The target was an acyl-CoA thioester hydrolase of the YbgC/YbaW family, from Acetobacteraceae. Its site consisted of an exposed β-strand, a neighbouring helix and the loops around them. Every structure and binding outcome described here was computed, and nothing was measured.

Target sequence: MTPTEAFTHTRRITWGETDAARIGYTARFLDFAMEAVERWFQDRLGTGWYEMNVDEGIGTPFVHVQMDFRSPVTPRDTLTSTVRLARLGGSSLRFAVVGRVGERLAYEAELVCAFVDTARMKPIPAPDRYRPALEAEAALASG

The starting design, a 64-residue minibinder: GKTMFLFLKGANINPNHPIINEAISEALSRGITVTLDVEAAEKLMTDEEIRKEVEKAMKEAEKQ

Computed backbone of the complex, before any changes:
Amino acid sequence: MTPTEAFTHTRRITWGETDAARIGYTARFLDFAMEAVERWFQDRLGTGWYEMNVDEGIGTPFVHVQMDFRSPVTPRDTLTSTVRLARLGGSSLRFAVVGRVGERLAYEAELVCAFVDTARMKPIPAPDRYRPALEAEAALASG
Amino acid sequence: GKTMFLFLKGANINPNHPIINEAISEALSRGITVTLDVEAAEKLMTDEEIRKEVEKAMKEAEKQ
């Protein structure tokens, strides 16, 4: 299966996700971006992070996060996060994630993770079973 | 517009730290965008170190 469309994940912000209710909204966008990336793993690679760690002994810890916070989001808003695999390295994945409320830009993020053997927490090459899907996704991003 | 640049090494990839979240919300409420860059490190930053970096970043943003 080789989806040609960008992956999106949509959610609303709950009251508990706002900062202390002082201004009525929160900038917890990193949690939302990481949630969207895990959903990307489930859809594109057929596995969630729990199963990869527990059943396969493979982790993908994030080693670098950059996020631009562009506008606030409140519980009245529906946030859509679009996930793209921007680069496939030997052991690393670079994701570009963009969050929007309708046409309004809420955040932009770049998230880098690396495949590791969880028993030793050492980098490993991207597993062969995932490589065809990873290469297909990375080829779409580079155009 | 003004941008707050917050660079942290050693926040253990938890940018949702209360000090960080409150700073981001405050900046956004004032029309200041935020660029957050967090790199993993073995040593975690303390709350005081994070607060110091936040104060520095906001002060620099206000000078723009």
């Amino acid at each position: 299966m080789t989806p040609t469309e960008a992956f999106t994940h949509t959610r609303r912000i709950t009251w508990g996700e706002t900062d202390a209710a002082r201004i009525g909204y929160t900038a917890r966008f990193l949690d939302f971006a990481m949630e969207a990336v895990e959903r990307w793993f489930q859809d594109r690679l057929g596995t969630g992070w729990y199963e990869m760690n527990v059943d396969e002994g493979i982790g993908t810890p994030f080693v670098h996060v950059q996020m631009d916070f562009r506008s606030p989001v409140t519980p009245r808003d529906t946030l859509t996060s679009t996930v793209r695999l921007a680069r496939l390295g030997g052991s690393s994945l670079r994701f570009a994630v963009v969050g929007r409320v309708g046409e309004r830009l809420a955040y932009e993020a770049e998230l880098v993770c690396a495949f590791v053997d969880t028993a030793r927490m050492k980098p490993i090459p991207a597993p062969d079973r995932y490589r065809p899907a990873l290469e297909a996704e990375a080829a779409l991003a580079s155009g | 517009g003004k941008t707050m640049f917050l660079f942290l090494k050693g926040a253990n990839i938890n940018p949702n730290h209360p000090i960080i979240n409150e700073a981001i919300s405050e900046a956004l409420s004032r029309g200041i965008t935020v660029t957050l860059d967090v790199e993993a490190a073995e040593k975690l930053m303390t709350d005081e170190e994070i607060r110091k970096e936040v104060e520095k970043a906001m002060k620099e943003a206000e000078k723009q």

The binder laid its second strand along the target's, with backbone hydrogen bonds from binder V34, L36, V38 and A40 to target F69, M67, V65 and V63, respectively. Its first helix covered target F69, and the loop before that helix reached target V63, V65, L30 and D31. Each round made substitutions in the parent, the best design so far. Substitutions always refer to binder residues.

Round 1 combined N16Y and V38P. Loop residue N16 had hydrogen-bonded to target D31, and V38 had paired with target V65. In terms of binding, the substitutions presumably made the binder inferior to the parent. The variant could not be placed reliably on the target. Proline lacks an amide hydrogen, so it probably disrupted the strand pairing, though the tyrosine may have contributed.

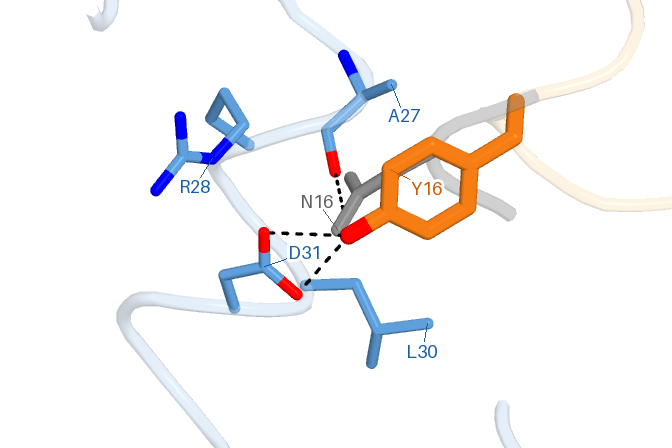
N16Y near target A27, R28, L30 and D31, with the old side chain gray, the new one orange and target residues blue. Throughout, dashed lines are the polar contacts of just the one model drawn; some don't hold up in repeat predictions, and the text doesn't count them.

Round 2 tried V38T and A40P. Both old residues had made backbone hydrogen bonds, to target V65 and V63 respectively. With these in place, predicted binding stayed level, and the parent was kept. T38 preserved its bond, as suits a β-branched residue in a strand. P40 lost its bond but still touched target V63, while binder T33 gained contact with target R70.

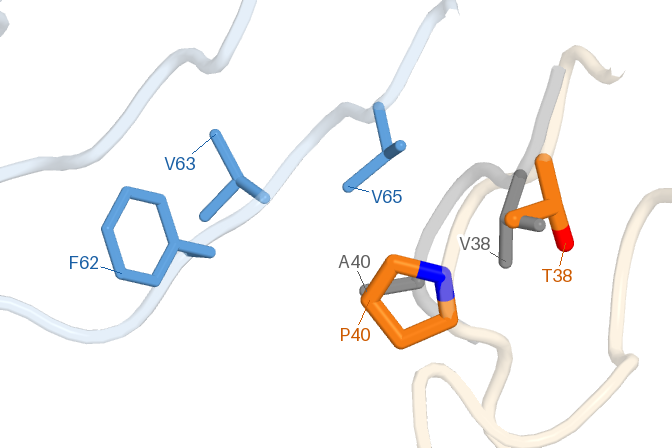
V38T and A40P beside target F62, V63 and V65.

Round 3 introduced D37L and A40L. D37 had hydrogen-bonded to target H64, and A40 had rested against target V63. The variant was expected to bind more weakly than the parent. No dependable binding mode emerged. Leucine cannot replace aspartate's side-chain hydrogen bond, and it may also have been too bulky at position 40.

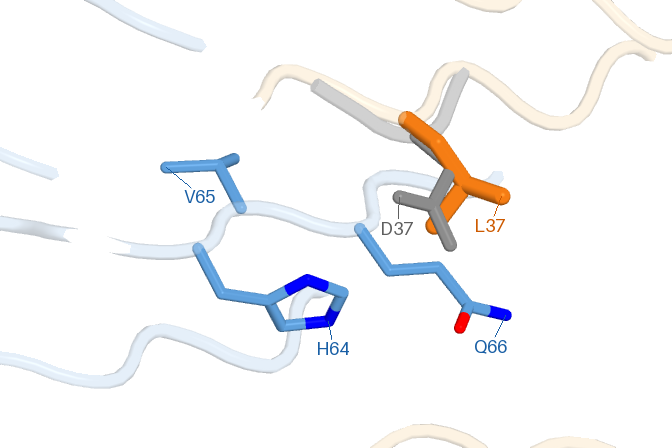
D37L beside target H64, V65 and Q66.

Round 4 paired I24Q with E39D. From the helix, I24 had touched target A27 and F69, while E39 had lain against target H64. The computed affinity fell, and the binder's position became uncertain. Glutamine may have been too polar for the phenylalanine surface, or the shortened acid may have fallen short of the histidine.

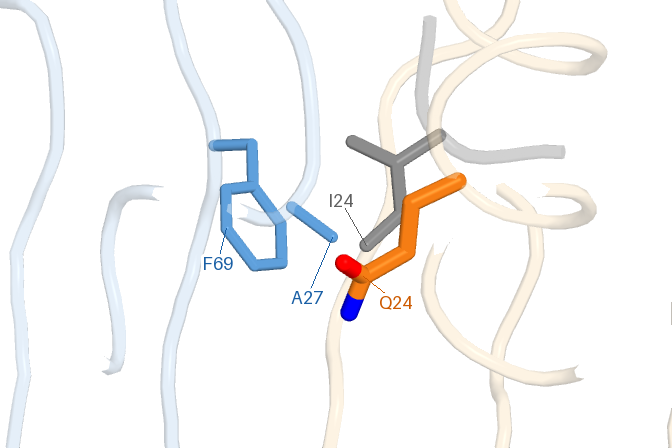
I24Q near target A27 and F69.

Round 5 tested I13Y and D37L. I13 had nestled against target V63 and V65, and D37 had bonded to target H64. The pair presumably left the binder far inferior to the parent, and no trustworthy complex was obtained. Besides the loss of aspartate's hydrogen bonding, a large aromatic ring may have crowded the two valines.

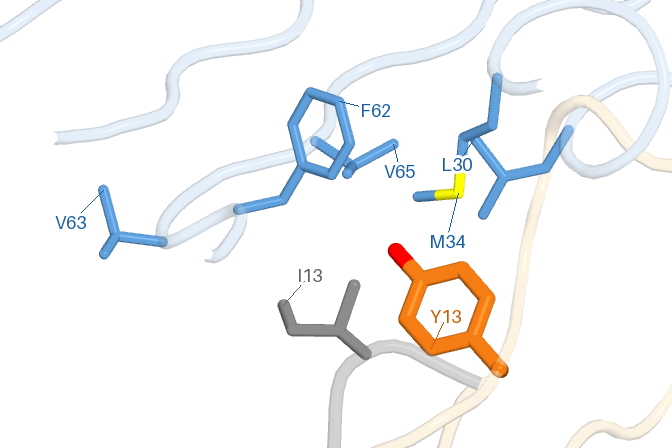
I13Y, overlaid on the parent's pose, near target L30, M34, F62, V63 and V65.

Round 6 made N16S and I24W, replacing the partner of target D31 and a contact with target A27 and F69. Predicted binding fell. S16 only grazed target A27, R28 and D31. W24 reached target T26 and F69, but binder L28 lost its contact with F69, suggesting that the large indole displaced its neighbour on the helix.

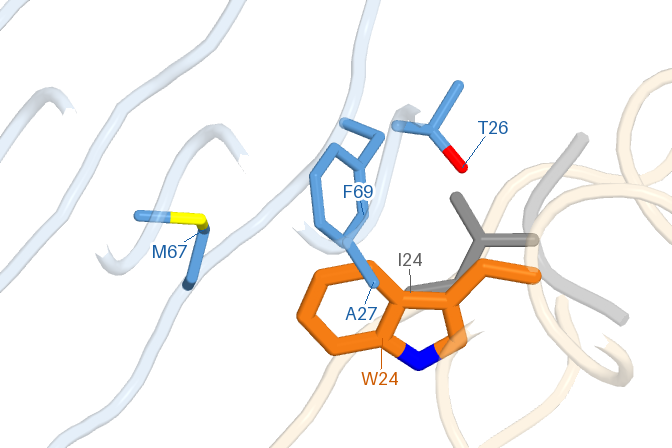
I24W among target T26, A27, M67 and F69.

Round 7 brought I24K and T35D. I24 had covered target A27 and F69, and strand residue T35 had hydrogen-bonded to target D68. Modelling pointed to much weaker binding than the parent's, with no well-defined placement. Either change could plausibly do harm: lysine brought charge to a hydrophobic patch, and aspartate faced another acid.

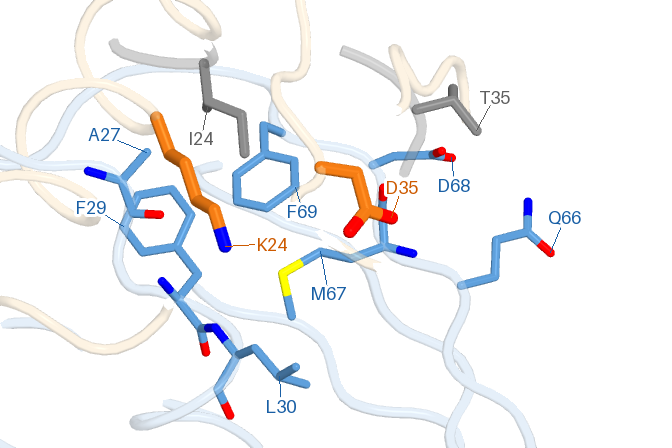
T35D and I24K, overlaid on the parent's pose, near target A27, F29, L30 and Q66 to F69.

Round 8 combined L36H and D37L. L36 had paired with target M67 and leaned on target F69, while D37 had engaged target H64. The predicted affinity dropped sharply, and the pose was unresolved. Neighbouring side chains on a strand point in opposite directions, so this pair probably mismatched both faces, putting a polar group on the hydrophobic side and a hydrophobic group on the polar side.

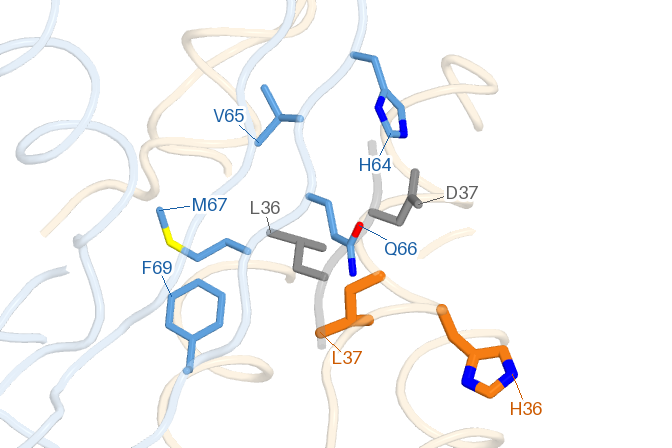
D37L and L36H, overlaid on the parent's pose, beside target H64 to M67 and F69.

Round 9 tried T35I and D37H, where the old residues had hydrogen-bonded to target D68 and H64. These presumably made the binder inferior to the parent. I35 touched target Q66 and D68 without a hydrogen bond, and H37 bonded to target Q66 in place of H64. The new contacts apparently did not repay the polar ones given up.

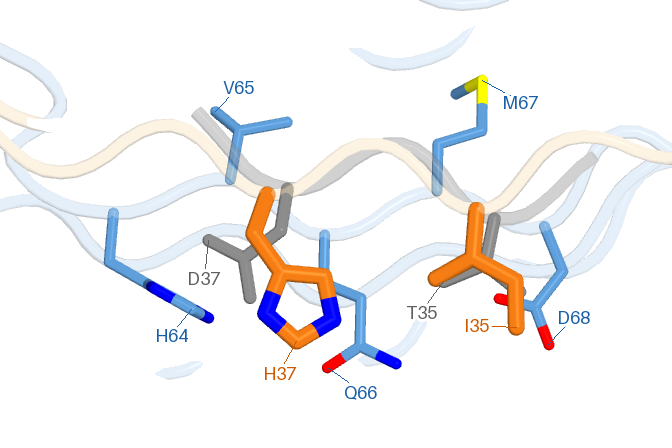
D37H and T35I along target H64 to D68.

Round 10 introduced I13P and N16P into the loop, where I13 had touched target V63 and V65 and N16 had bonded to target D31. Predicted binding rose greatly, and the variant became the parent. P13 kept both valine contacts and added target F62, while P16 met target L30, which binder P15 no longer touched. Binder N14 now lay against target F62 and hydrogen-bonded to its backbone. Prolines restrict backbone motion, so they may have held the loop in a shape that fitted this hydrophobic surface, outweighing the lost D31 bond. Neither could be credited alone.

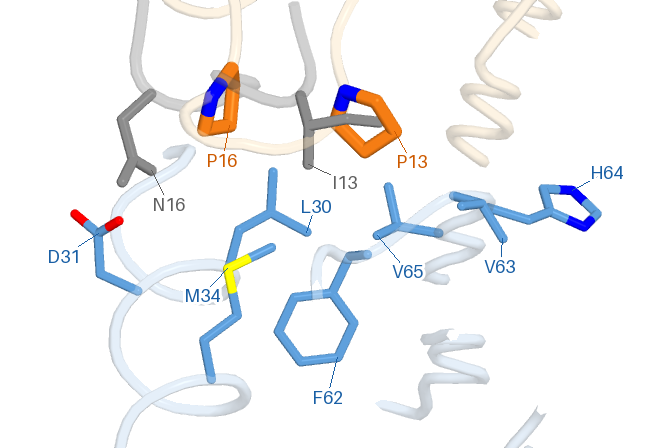
I13P and N16P near target L30, D31, M34 and F62 to V65.

Round 11 tested T35H and D37E, replacing the hydrogen-bond partners of target D68 and H64. The variant was expected to bind far more weakly than its new parent. H35 still bonded to target D68 and also touched target Q66. E37 touched target H64 without bonding to it, and binder E39 lost contact with that histidine. Glutamate kept the charge, but its extra methylene probably spoiled the geometry.

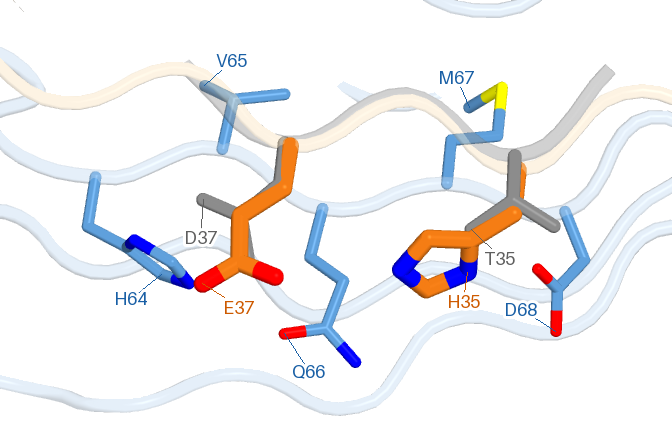
D37E and T35H along target H64 to D68.

Round 12 paired N14K with I24Y. N14 had bonded to the backbone of target F62, and I24 had touched target A27 and F69. The computed affinity fell steeply, and the binder found no reliable position. Lysine is a poor mimic of asparagine's short amide, and tyrosine may have been too large for the helix contact.

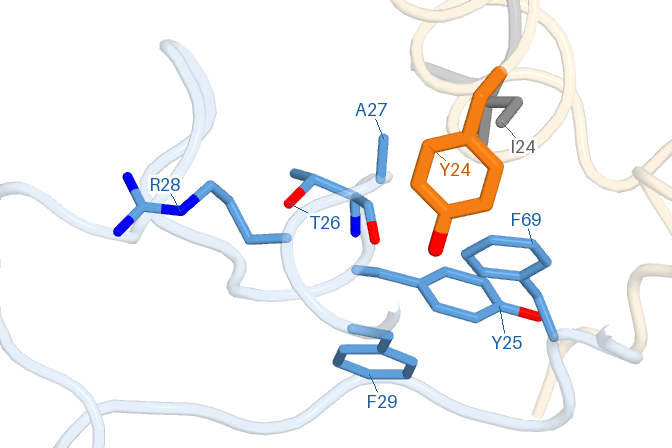
I24Y, overlaid on the parent's pose, near target Y25 to F29 and F69.

Round 13 made S25A and L36F. Helix residue S25 had only brushed target T26 and A27, whereas L36 had paired with target M67 and touched target F69. The binder presumably became far inferior to the parent. A25 made no lasting contact, and F36 kept leucine's partners. The loop changed more: binder P13 left target F62 and V63, and binder N14 lost its bond to F62. The larger ring may have pushed the loop out of position.

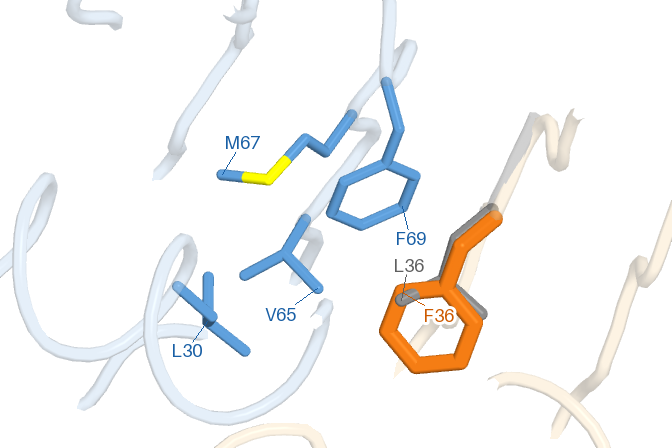
L36F among target L30, V65, M67 and F69.

Round 14 combined L36F with D37Q, at the positions touching target F69 and bonding to target H64. Predicted binding fell a long way. F36 kept its backbone pairing but lost target F69, and Q37 touched target H64 and Q66 without hydrogen bonding, although binder E39 gained a bond to H64. Again binder P13 left target V63 and binder N14 lost its bond to target F62. This repetition pointed to the shared phenylalanine as the likely disturbance to the loop.

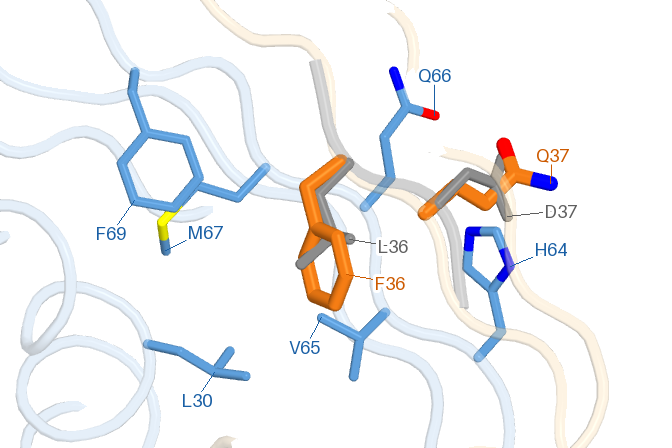
L36F and D37Q near target L30, H64 to M67 and F69.

Round 15 tried N14L and E39Q. N14 had anchored the loop to target F62, and E39 had rested against target H64. The variant was predicted to bind more weakly than the parent. Q39 kept the histidine contact, but L14 turned to target M34, and binder P13 lost target F62 and V63. A new bond from binder S25 to target D19 did not compensate. Leucine's side chain cannot hydrogen-bond, which probably freed the loop.

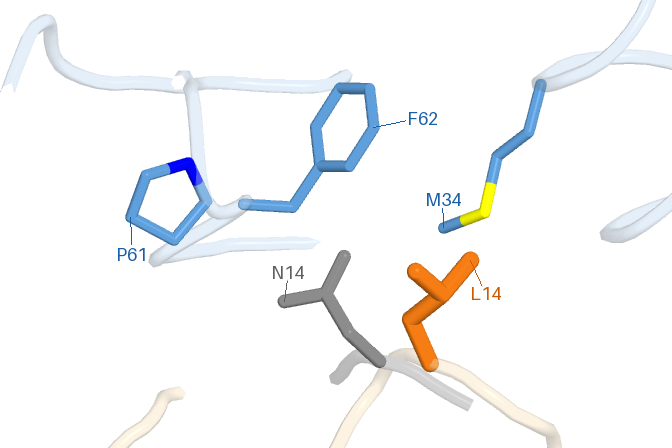
N14L near target M34, P61 and F62.

Round 16 introduced I24L and T35H. I24 had touched target A27 and F69, and T35 had bonded to target D68. The predicted affinity rose, and this variant became the parent. L24 retained only target F69, H35 both bonded to and lay against target D68, and binder D37 added a hydrogen bond to target Q66. Leucine is hydrophobic and suits helices better than isoleucine, while histidine may have enriched the polar face. Their shares could not be separated, but the result suggested that D37E had been the main liability in round 11.

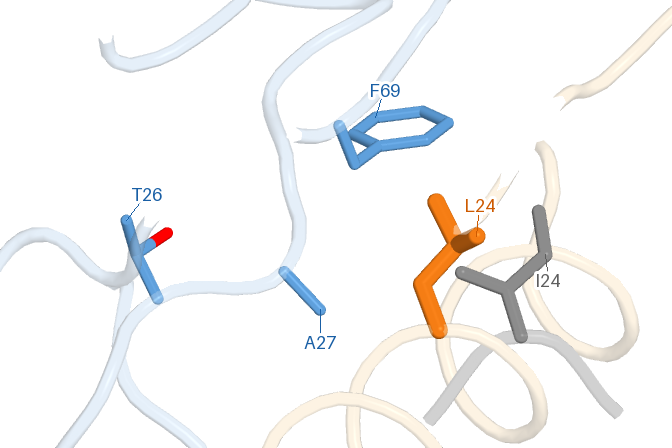
I24L near target T26, A27 and F69.

Round 17 tested N14Q and D37E, lengthening each side chain by a methylene. N14 had touched target P61 and bonded to target F62, and D37 had bonded to target H64 and Q66. The pair presumably made the binder far inferior to the parent. Q14 touched target M34 and F62, and E37 touched target Q66, but neither formed a hydrogen bond. Binder P13 also left target V63. Reach apparently mattered as much as the functional group.

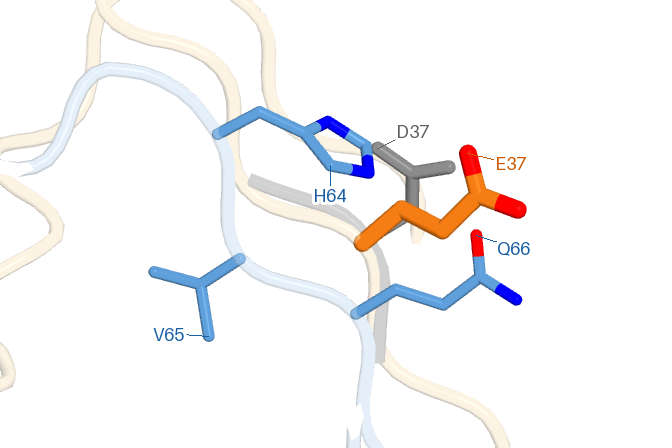
D37E beside target H64, V65 and Q66.

Round 18 paired N12D with A40P. Loop residue N12 had made no persistent contact, and A40 had paired with target V63. Predicted binding fell sharply. D12 stayed clear of the target, and P40 touched target V63 without the backbone bond. The loop rearranged, with binder P13, P15 and H17 losing target V63, M34 and L30, respectively. Because A40P had been tolerated alongside V38T in round 2, the new charge or the altered parent may have been responsible; the contacts did not settle which.

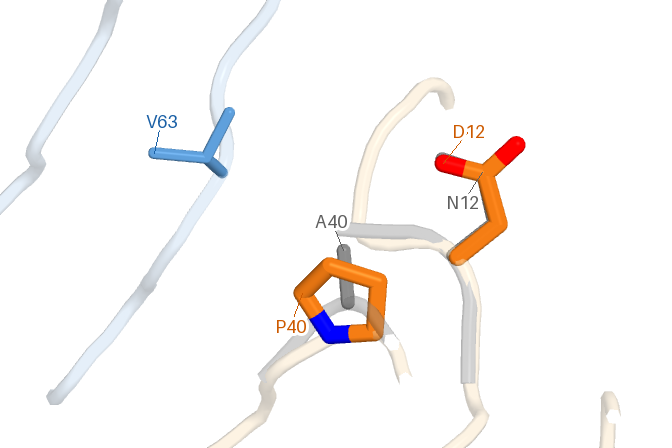
A40P and N12D, shown with target V63.

The best design overall came from round 16 and carried I13P, N16P, I24L and T35H. It was predicted to bind far better than the starting design, with a confidently modelled interface.

Final sequence: GKTMFLFLKGANPNPPHPIINEALSEALSRGITVHLDVEAAEKLMTDEEIRKEVEKAMKEAEKQ

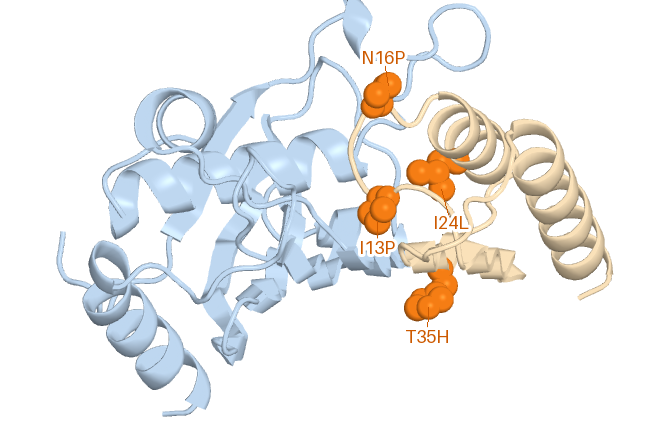
The final complex, with the target pale blue, the binder pale orange and side chains that differ from the start as orange spheres.

The predictions favored a binder that paired its strand with target V63, V65, M67 and F69, using valine or threonine rather than proline at binder position 38. On the strand's polar face, they favored a hydrogen-bond donor such as histidine at 35, opposite target D68, and a short aspartate at 37, opposite target H64 and Q66. Around target F69, they favored medium aliphatic side chains, with leucine at binder positions 24 and 36. In the loop, they favored prolines at 13 and 16, with P13 against target F62, V63 and V65, and asparagine at 14 bonding to the backbone of target F62.

Since substitutions were always tested in pairs, the cautions were inferences. The predictions argued against aromatic or polar side chains at binder positions 24 and 36, an acid facing target D68, and replacing binder N14 or D37, even with their closest longer relatives.